Sequence changes in a nanobody designed against a HicB-like antitoxin

The target is a bacterial HicB-like antitoxin of toxin-antitoxin system domain-containing protein.

Target sequence: MKLFNYTVILEPETDPEFKGYYNASVPALPGCFSYGASRQEALENIKEAILCYLEDLIKHGEAIPPDIIPDVEKVEVALK

Starting nanobody binder, numbered sequentially along the chain: EVQLVESGGGLVQAGGSLRLSCVASGIYVKFSRLAWYRQPPGNERDWVATIVNEKTVYADSVKGRFTVSRDNAKNTLYLQMNSLEPEDTATYYCWDRGNNIWGQGTLVTVSS

The predicted pose of the binder on its target:
Amino acid sequence: MKLFNYTVILEPETDPEFKGYYNASVPALPGCFSYGASRQEALENIKEAILCYLEDLIKHGEAIPPDIIPDVEKVEVALK
Amino acid sequence: EVQLVESGGGLVQAGGSLRLSCVASGIYVKFSRLAWYRQPPGNERDWVATIVNEKTVYADSVKGRFTVSRDNAKNTLYLQMNSLEPEDTATYYCWDRGNNIWGQGTLVTVSS
Repeated sequence: MKLFNYTVILEPETDPEFKGYYNASVPALPGCFSYGASRQEALENIKEAILCYLEDLIKHGEAIPPDIIPDVEKVEVALK
Repeated sequence: EVQLVESGGGLVQAGGSLRLSCVASGIYVKFSRLAWYRQPPGNERDWVATIVNEKTVYADSVKGRFTVSRDNAKNTLYLQMNSLEPEDTATYYCWDRGNNIWGQGTLVTVSS
């Protein structure tokens, strides 16, 4: 058994039709997303999505990417 | 590379039925938030339906007539369209929210 750790970004859904839903994304794995009807469900689903993503990389002989921890900043802009 | 390819469009008479397909690559439809949109001739693109996990949501104009489903083994999203009306004439697109990728569209023409 080999353990991998990936940073997951959770965002609540803003669409009123999906109130209470969360989306999850993985900065180190572009295109790896999941969704859930709760924060916990989105976390459970992203684990399965990560496994599928990594298995596909291995199947195609691609390197497993290391984790990426994003740095987050707030910026101000003026719109004319 | 994420790619979505729609098919199944064509000419159909009012009251008829048609099933559209959206075959995905580079994503897994099982984990994706996918939507159908349509663009009537000379008009803006309108939302039709969205699927996330087991939840589907429809625009009021298509409720009861259109059904979204998916086949995870074929990595394909479907739109079953029943009781078609001339106002349903449009190019139909599938959309992947996560990557903001659109298919090229499939034309549906409903004749009276």

All structures and binding outcomes here are computed predictions rather than measurements.

1. F31G removes the side chain from binder F31, in CDR1, which lies against target helix residues E48, A49 and C52. The variant is predicted to bind more loosely than the running best, still the starting design. No reliable pose emerges, probably because glycine leaves this helix surface uncovered.

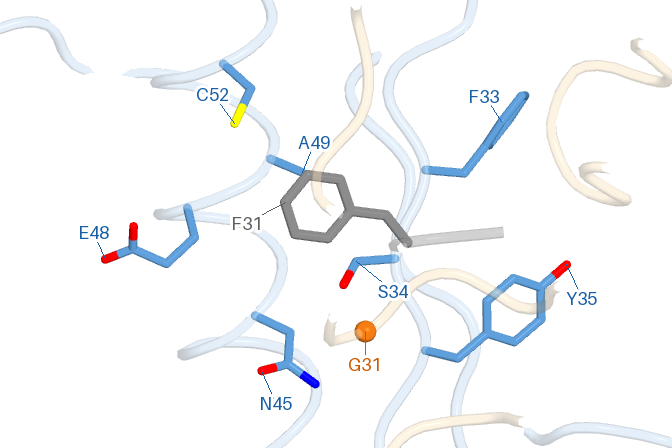
F31G beside target E48, A49 and C52, with the old side chain gray, the new one orange and target residues blue. Each close-up shows one of several predicted models, with close polar atoms joined by dashes; the text counts only contacts that most of the models share.

2. T50Y enlarges binder T50, a CDR2 residue resting on target loop residue F18. By the model's reckoning, this variant is a much weaker binder than the running best. Its placement is uncertain, and the tyrosine ring may be too large for the site.

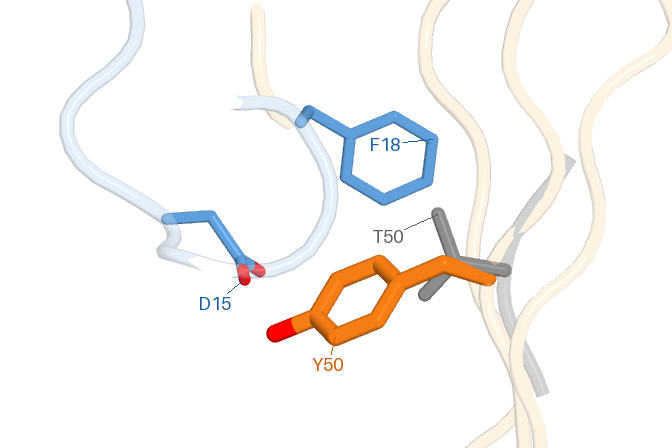
T50Y with target D15 and F18.

3. T50V replaces the hydroxyl of the same threonine, next to target F18, with a methyl group. Predicted binding worsens sharply. The complex again lacks a dependable pose. Valine is nearly the size of threonine, so the hydroxyl itself may matter, although the contacts do not show why.

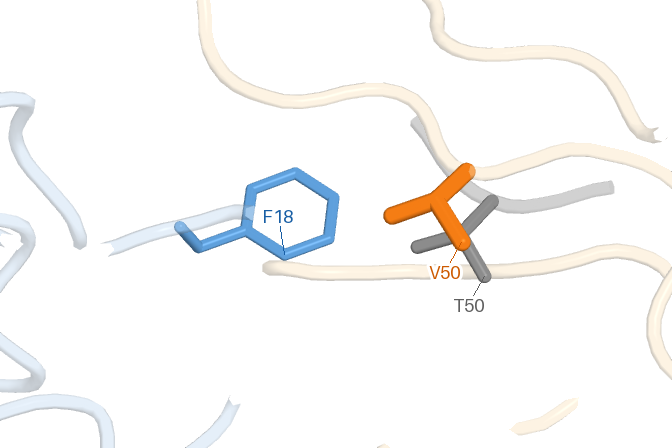
T50V with target F18.

4. R33H changes binder R33 in CDR1, which forms salt bridges with target E13 and D15 and lies against F18 and Y35. The variant is expected to bind on par with the running best and is not retained. Histidine keeps only the target Y35 contact, suggesting that the salt bridges bring little net benefit.

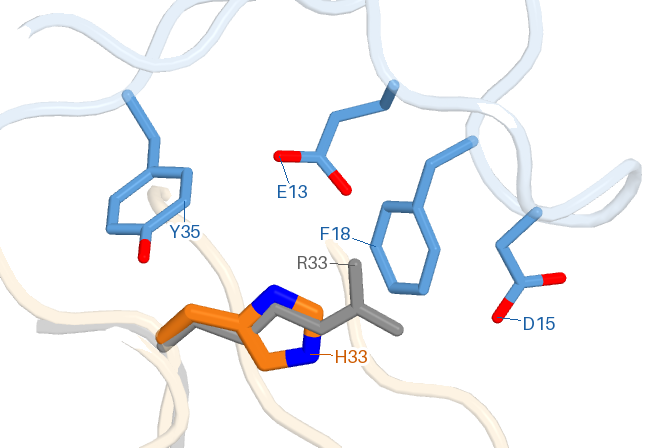
R33H with target E13, D15, F18 and Y35.

5. R33Y puts tyrosine in place of that arginine, the partner of target E13, D15, F18 and Y35. The model rates this variant a far stronger binder, and it becomes the running best. Y33 hydrogen-bonds to target D15 and packs against D15, F18 and Y35, while binder R97 in CDR3 gains a hydrogen bond to target T14. A large ring probably suits the two aromatic neighbors better than a flexible, charged chain.

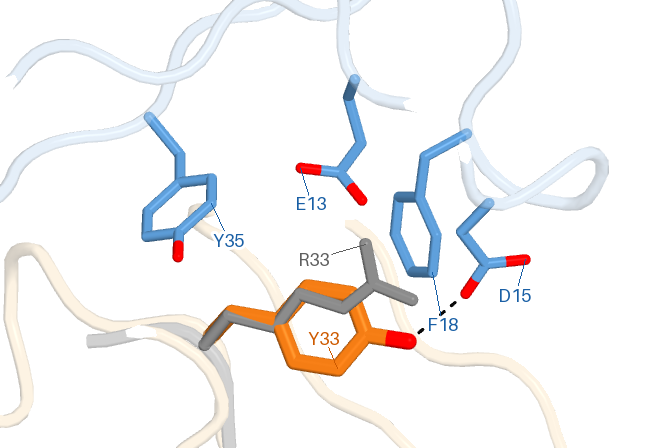
R33Y with target E13, D15, F18 and Y35.

6. F31P replaces binder F31, which now touches target S34, N45, E48 and A49. Modelled binding falls steeply from the running best. No convincing pose is found. Proline lacks the reach of phenylalanine and may also distort CDR1.

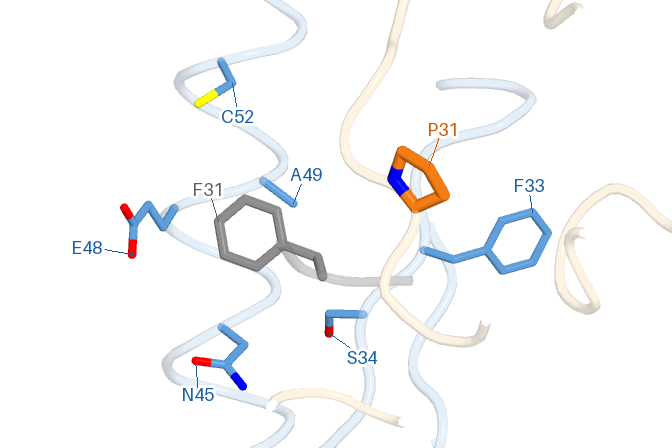
F31P laid onto the earlier design's pose, with target S34, N45, E48 and A49.

7. S32R and Y33L come together in CDR1. Binder S32 only grazes target Y35, whereas Y33 engages D15, F18 and Y35. The pair is predicted to be much looser than the running best. The pose is unresolved, and the added bulk at 32, the lost ring at 33, or both could be responsible.

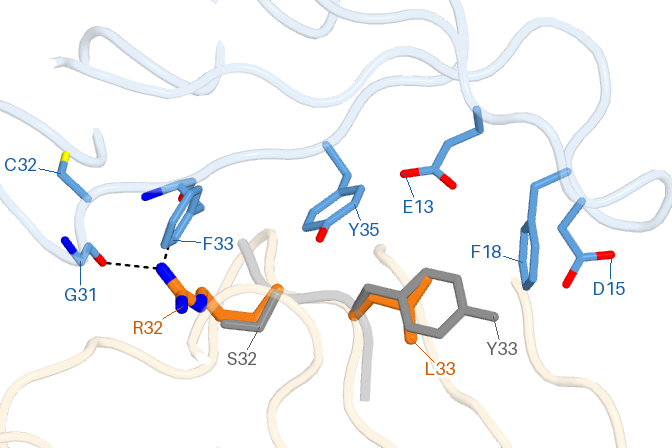
S32R and Y33L with target D15, F18, F33 and Y35.

8. V57W enlarges binder V57, a CDR2 residue lying against target loop residues E17 and F18. In the model, this variant is a much weaker binder than the running best. It cannot be placed reliably, perhaps because the indole crowds a loop that valine already reaches.

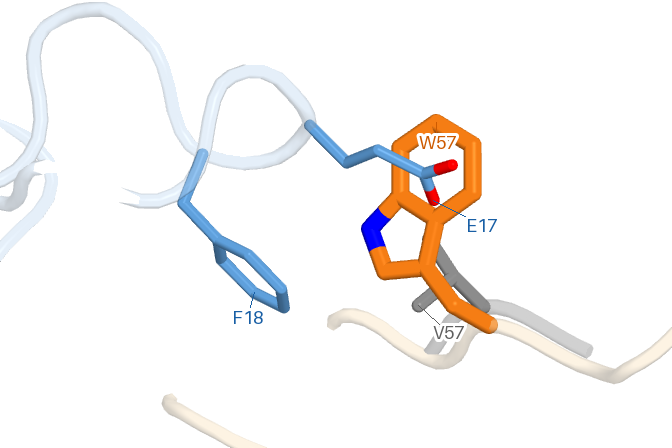
V57W with target E17 and F18.

9. V52R introduces a charge at binder V52, in CDR2, which sits among target F18, Y21 and Y35. Computed binding worsens greatly. No credible pose results. This aromatic cluster probably accommodates a compact, nonpolar side chain more readily than a long, charged one.

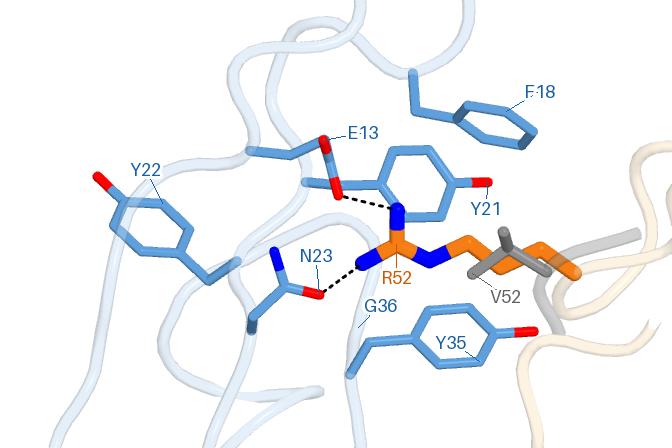
V52R with target F18, Y21 and Y35.

10. Y28W changes binder Y28 in CDR1, whose sole target contact is helix residue C52. The variant is predicted to bind more tightly and becomes the running best, keeping Y33. W28 touches target C52, Y53 and D56, so the gain plausibly comes from the broader ring covering another turn of helix.

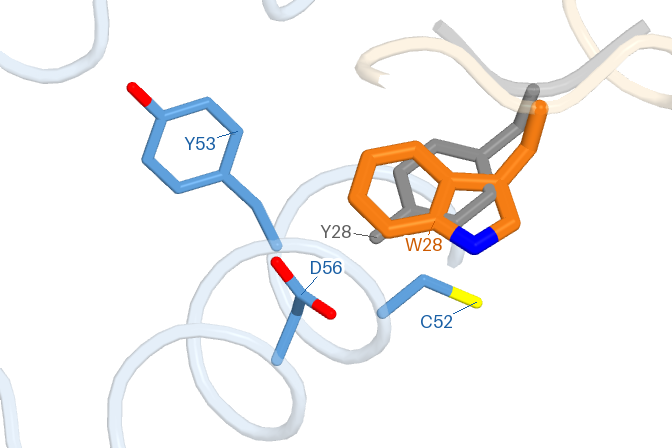
Y28W with target C52, Y53 and D56.

11. F31Q makes binder position 31 polar, where phenylalanine lies on target E48, A49 and C52. The model judges the variant a far weaker binder than the running best. Q31 touches target N45 and E48, hydrogen-bonding to the N45 backbone and to E48. It misses A49 and C52, however, and binder W28 loses target D56. The hydrogen bonds apparently cannot replace the nonpolar packing.

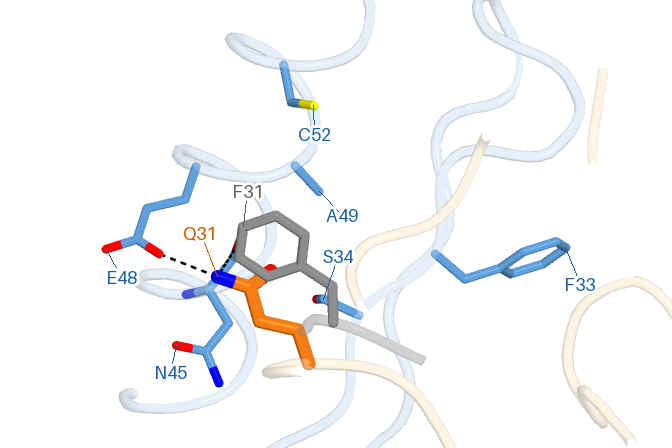
F31Q with target N45, E48, A49 and C52.

12. T50G strips the side chain from binder T50, beside target F18. Predicted binding worsens relative to the running best. G50 makes only a marginal contact with that ring. Together with the tyrosine and valine variants, this suggests that threonine supplies a useful combination of small size and polarity.

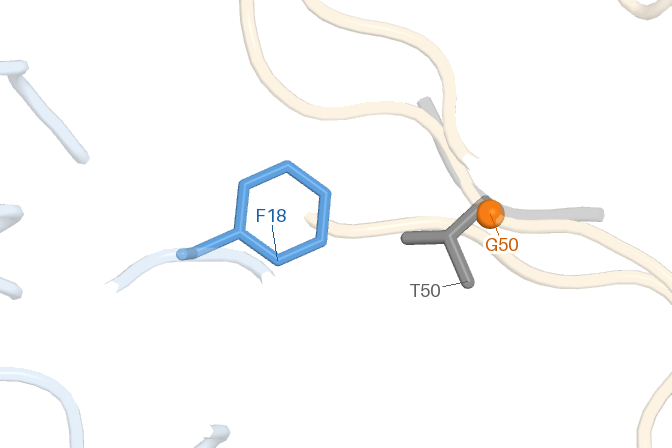
T50G with target F18.

13. I27L and Y33W are made together in CDR1. Binder I27 just brushes target G31, and Y33 hydrogen-bonds to target D15 while contacting D15, F18 and Y35. The pair is expected to bind more tightly, and both changes enter the running best. L27 has no consistent target contact, and W33 lies against target E13, F18 and Y35. Binder K55, in CDR2, gains packing and a salt bridge with target E17. Binder T50, V52 and R97 lose their contacts with target F18, Y21 and T14, respectively. The larger ring may reseat the binder favorably, but neither change is tested alone.

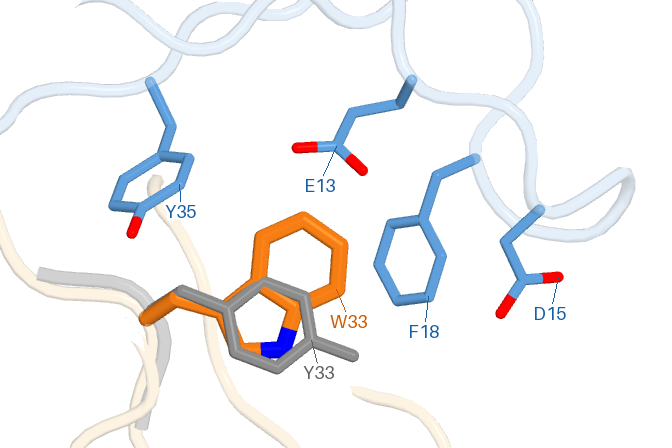
Y33W with target E13, D15, F18 and Y35.

14. N53G removes a CDR2 side chain at binder N53, which hydrogen-bonds to target E41 and the backbone of strand residue Y35. By the model's estimate, the variant is about as good a binder as the running best, which stays unchanged. G53 makes no lasting target contact. The lost bonds may be worth little more than those the same groups can make with water.

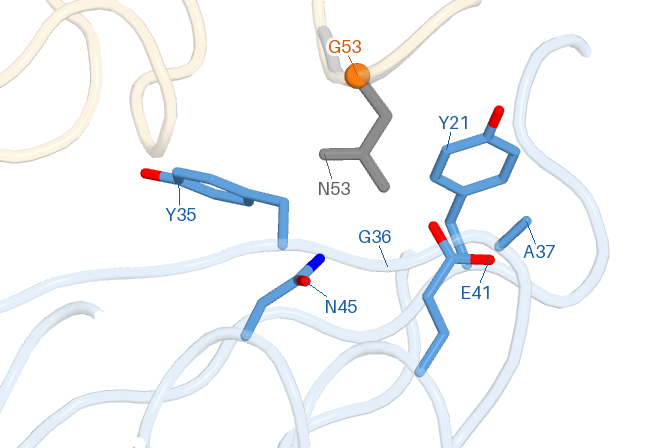
N53G with target Y35 and E41.

15. F31L substitutes leucine for the binder ring that covers target E48, A49 and C52. Modelled binding drops markedly below the running best. L31 holds no steady contact, and binder K55 loses its packing and salt bridge with target E17. Hydrophobicity alone seems insufficient here without the reach and flat face of the ring.

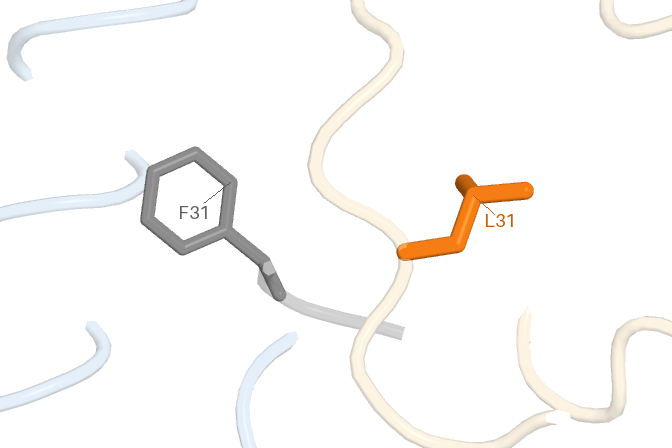
F31L with the old binder laid onto the new pose, where no target residue is near enough to be drawn.

16. F31Y and V57I each add one small group, to binder F31 against target E48, A49 and C52 and to binder V57 against target E17 and F18. The pair is predicted to be looser than the running best. Both new residues keep those contacts, but binder K30 loses its salt bridge with target E48, and binder K55 its packing and salt bridge with target E17. Either addition could shift the fit enough to break these pairs.

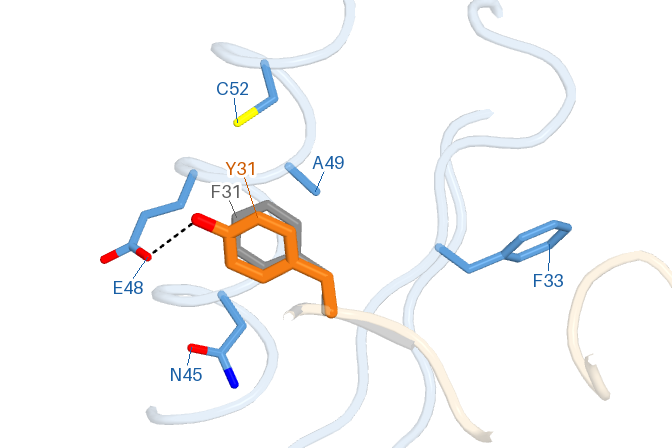
F31Y with target E48, A49 and C52.

17. K30A shortens binder K30, the CDR1 lysine that forms a salt bridge with target E48. The model makes this variant a weaker binder than the running best. A30 has no persistent target contact, and binder K55 again loses its packing and salt bridge with target E17. The charge pair on the helix probably helps hold the whole binder in position.

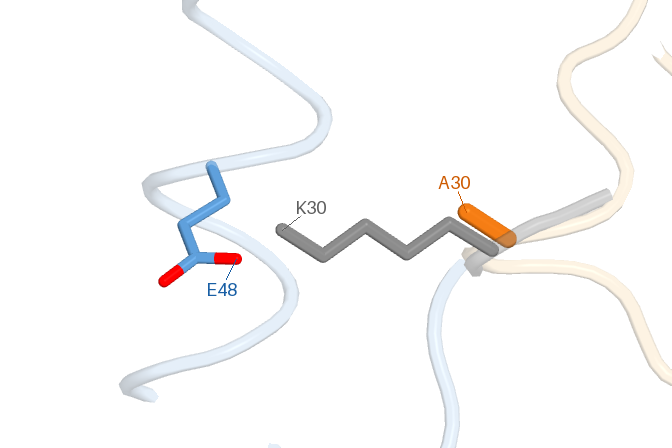
K30A with target E48.

The best design overall is variant 13, which carries I27L, Y28W and R33W relative to the start. It is predicted to bind far better than the starting design, with a confidently modelled interface.

Final binder sequence: EVQLVESGGGLVQAGGSLRLSCVASGLWVKFSWLAWYRQPPGNERDWVATIVNEKTVYADSVKGRFTVSRDNAKNTLYLQMNSLEPEDTATYYCWDRGNNIWGQGTLVTVSS

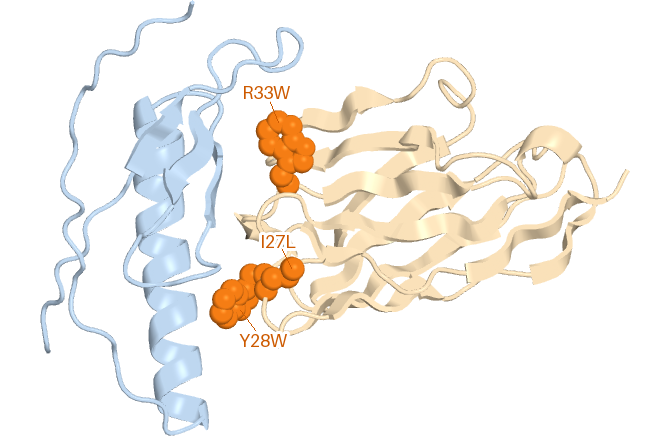
The whole final complex, with the target pale blue, the binder pale orange and side chains that differ from the start as orange spheres.

The predictions favor a binder that covers two target patches with aromatic rings and pairs lysines with nearby glutamates. On the target helix, they favor tryptophan at binder position 28 against C52, Y53 and D56, phenylalanine at 31 against E48, A49 and C52, and lysine at 30 opposite E48. At target F18 and Y35, they favor a large aromatic at binder position 33, tyrosine or, alongside L27, tryptophan, with compact valines at 52 and 57. Binder K55 and R97 pair with target E17 and E13, though neither is varied. Threonine is preferred at binder position 50 even though it has no final target contact, while the hydrogen bonds of binder N53 appear dispensable.

The predictions argue against nonaromatic residues at binder position 31, removal of the lysine at 30, a long charged chain at 52 and bulky rings at 50 or 57. Additional hydrogen bonds are not expected to compensate for lost aromatic packing on the target helix.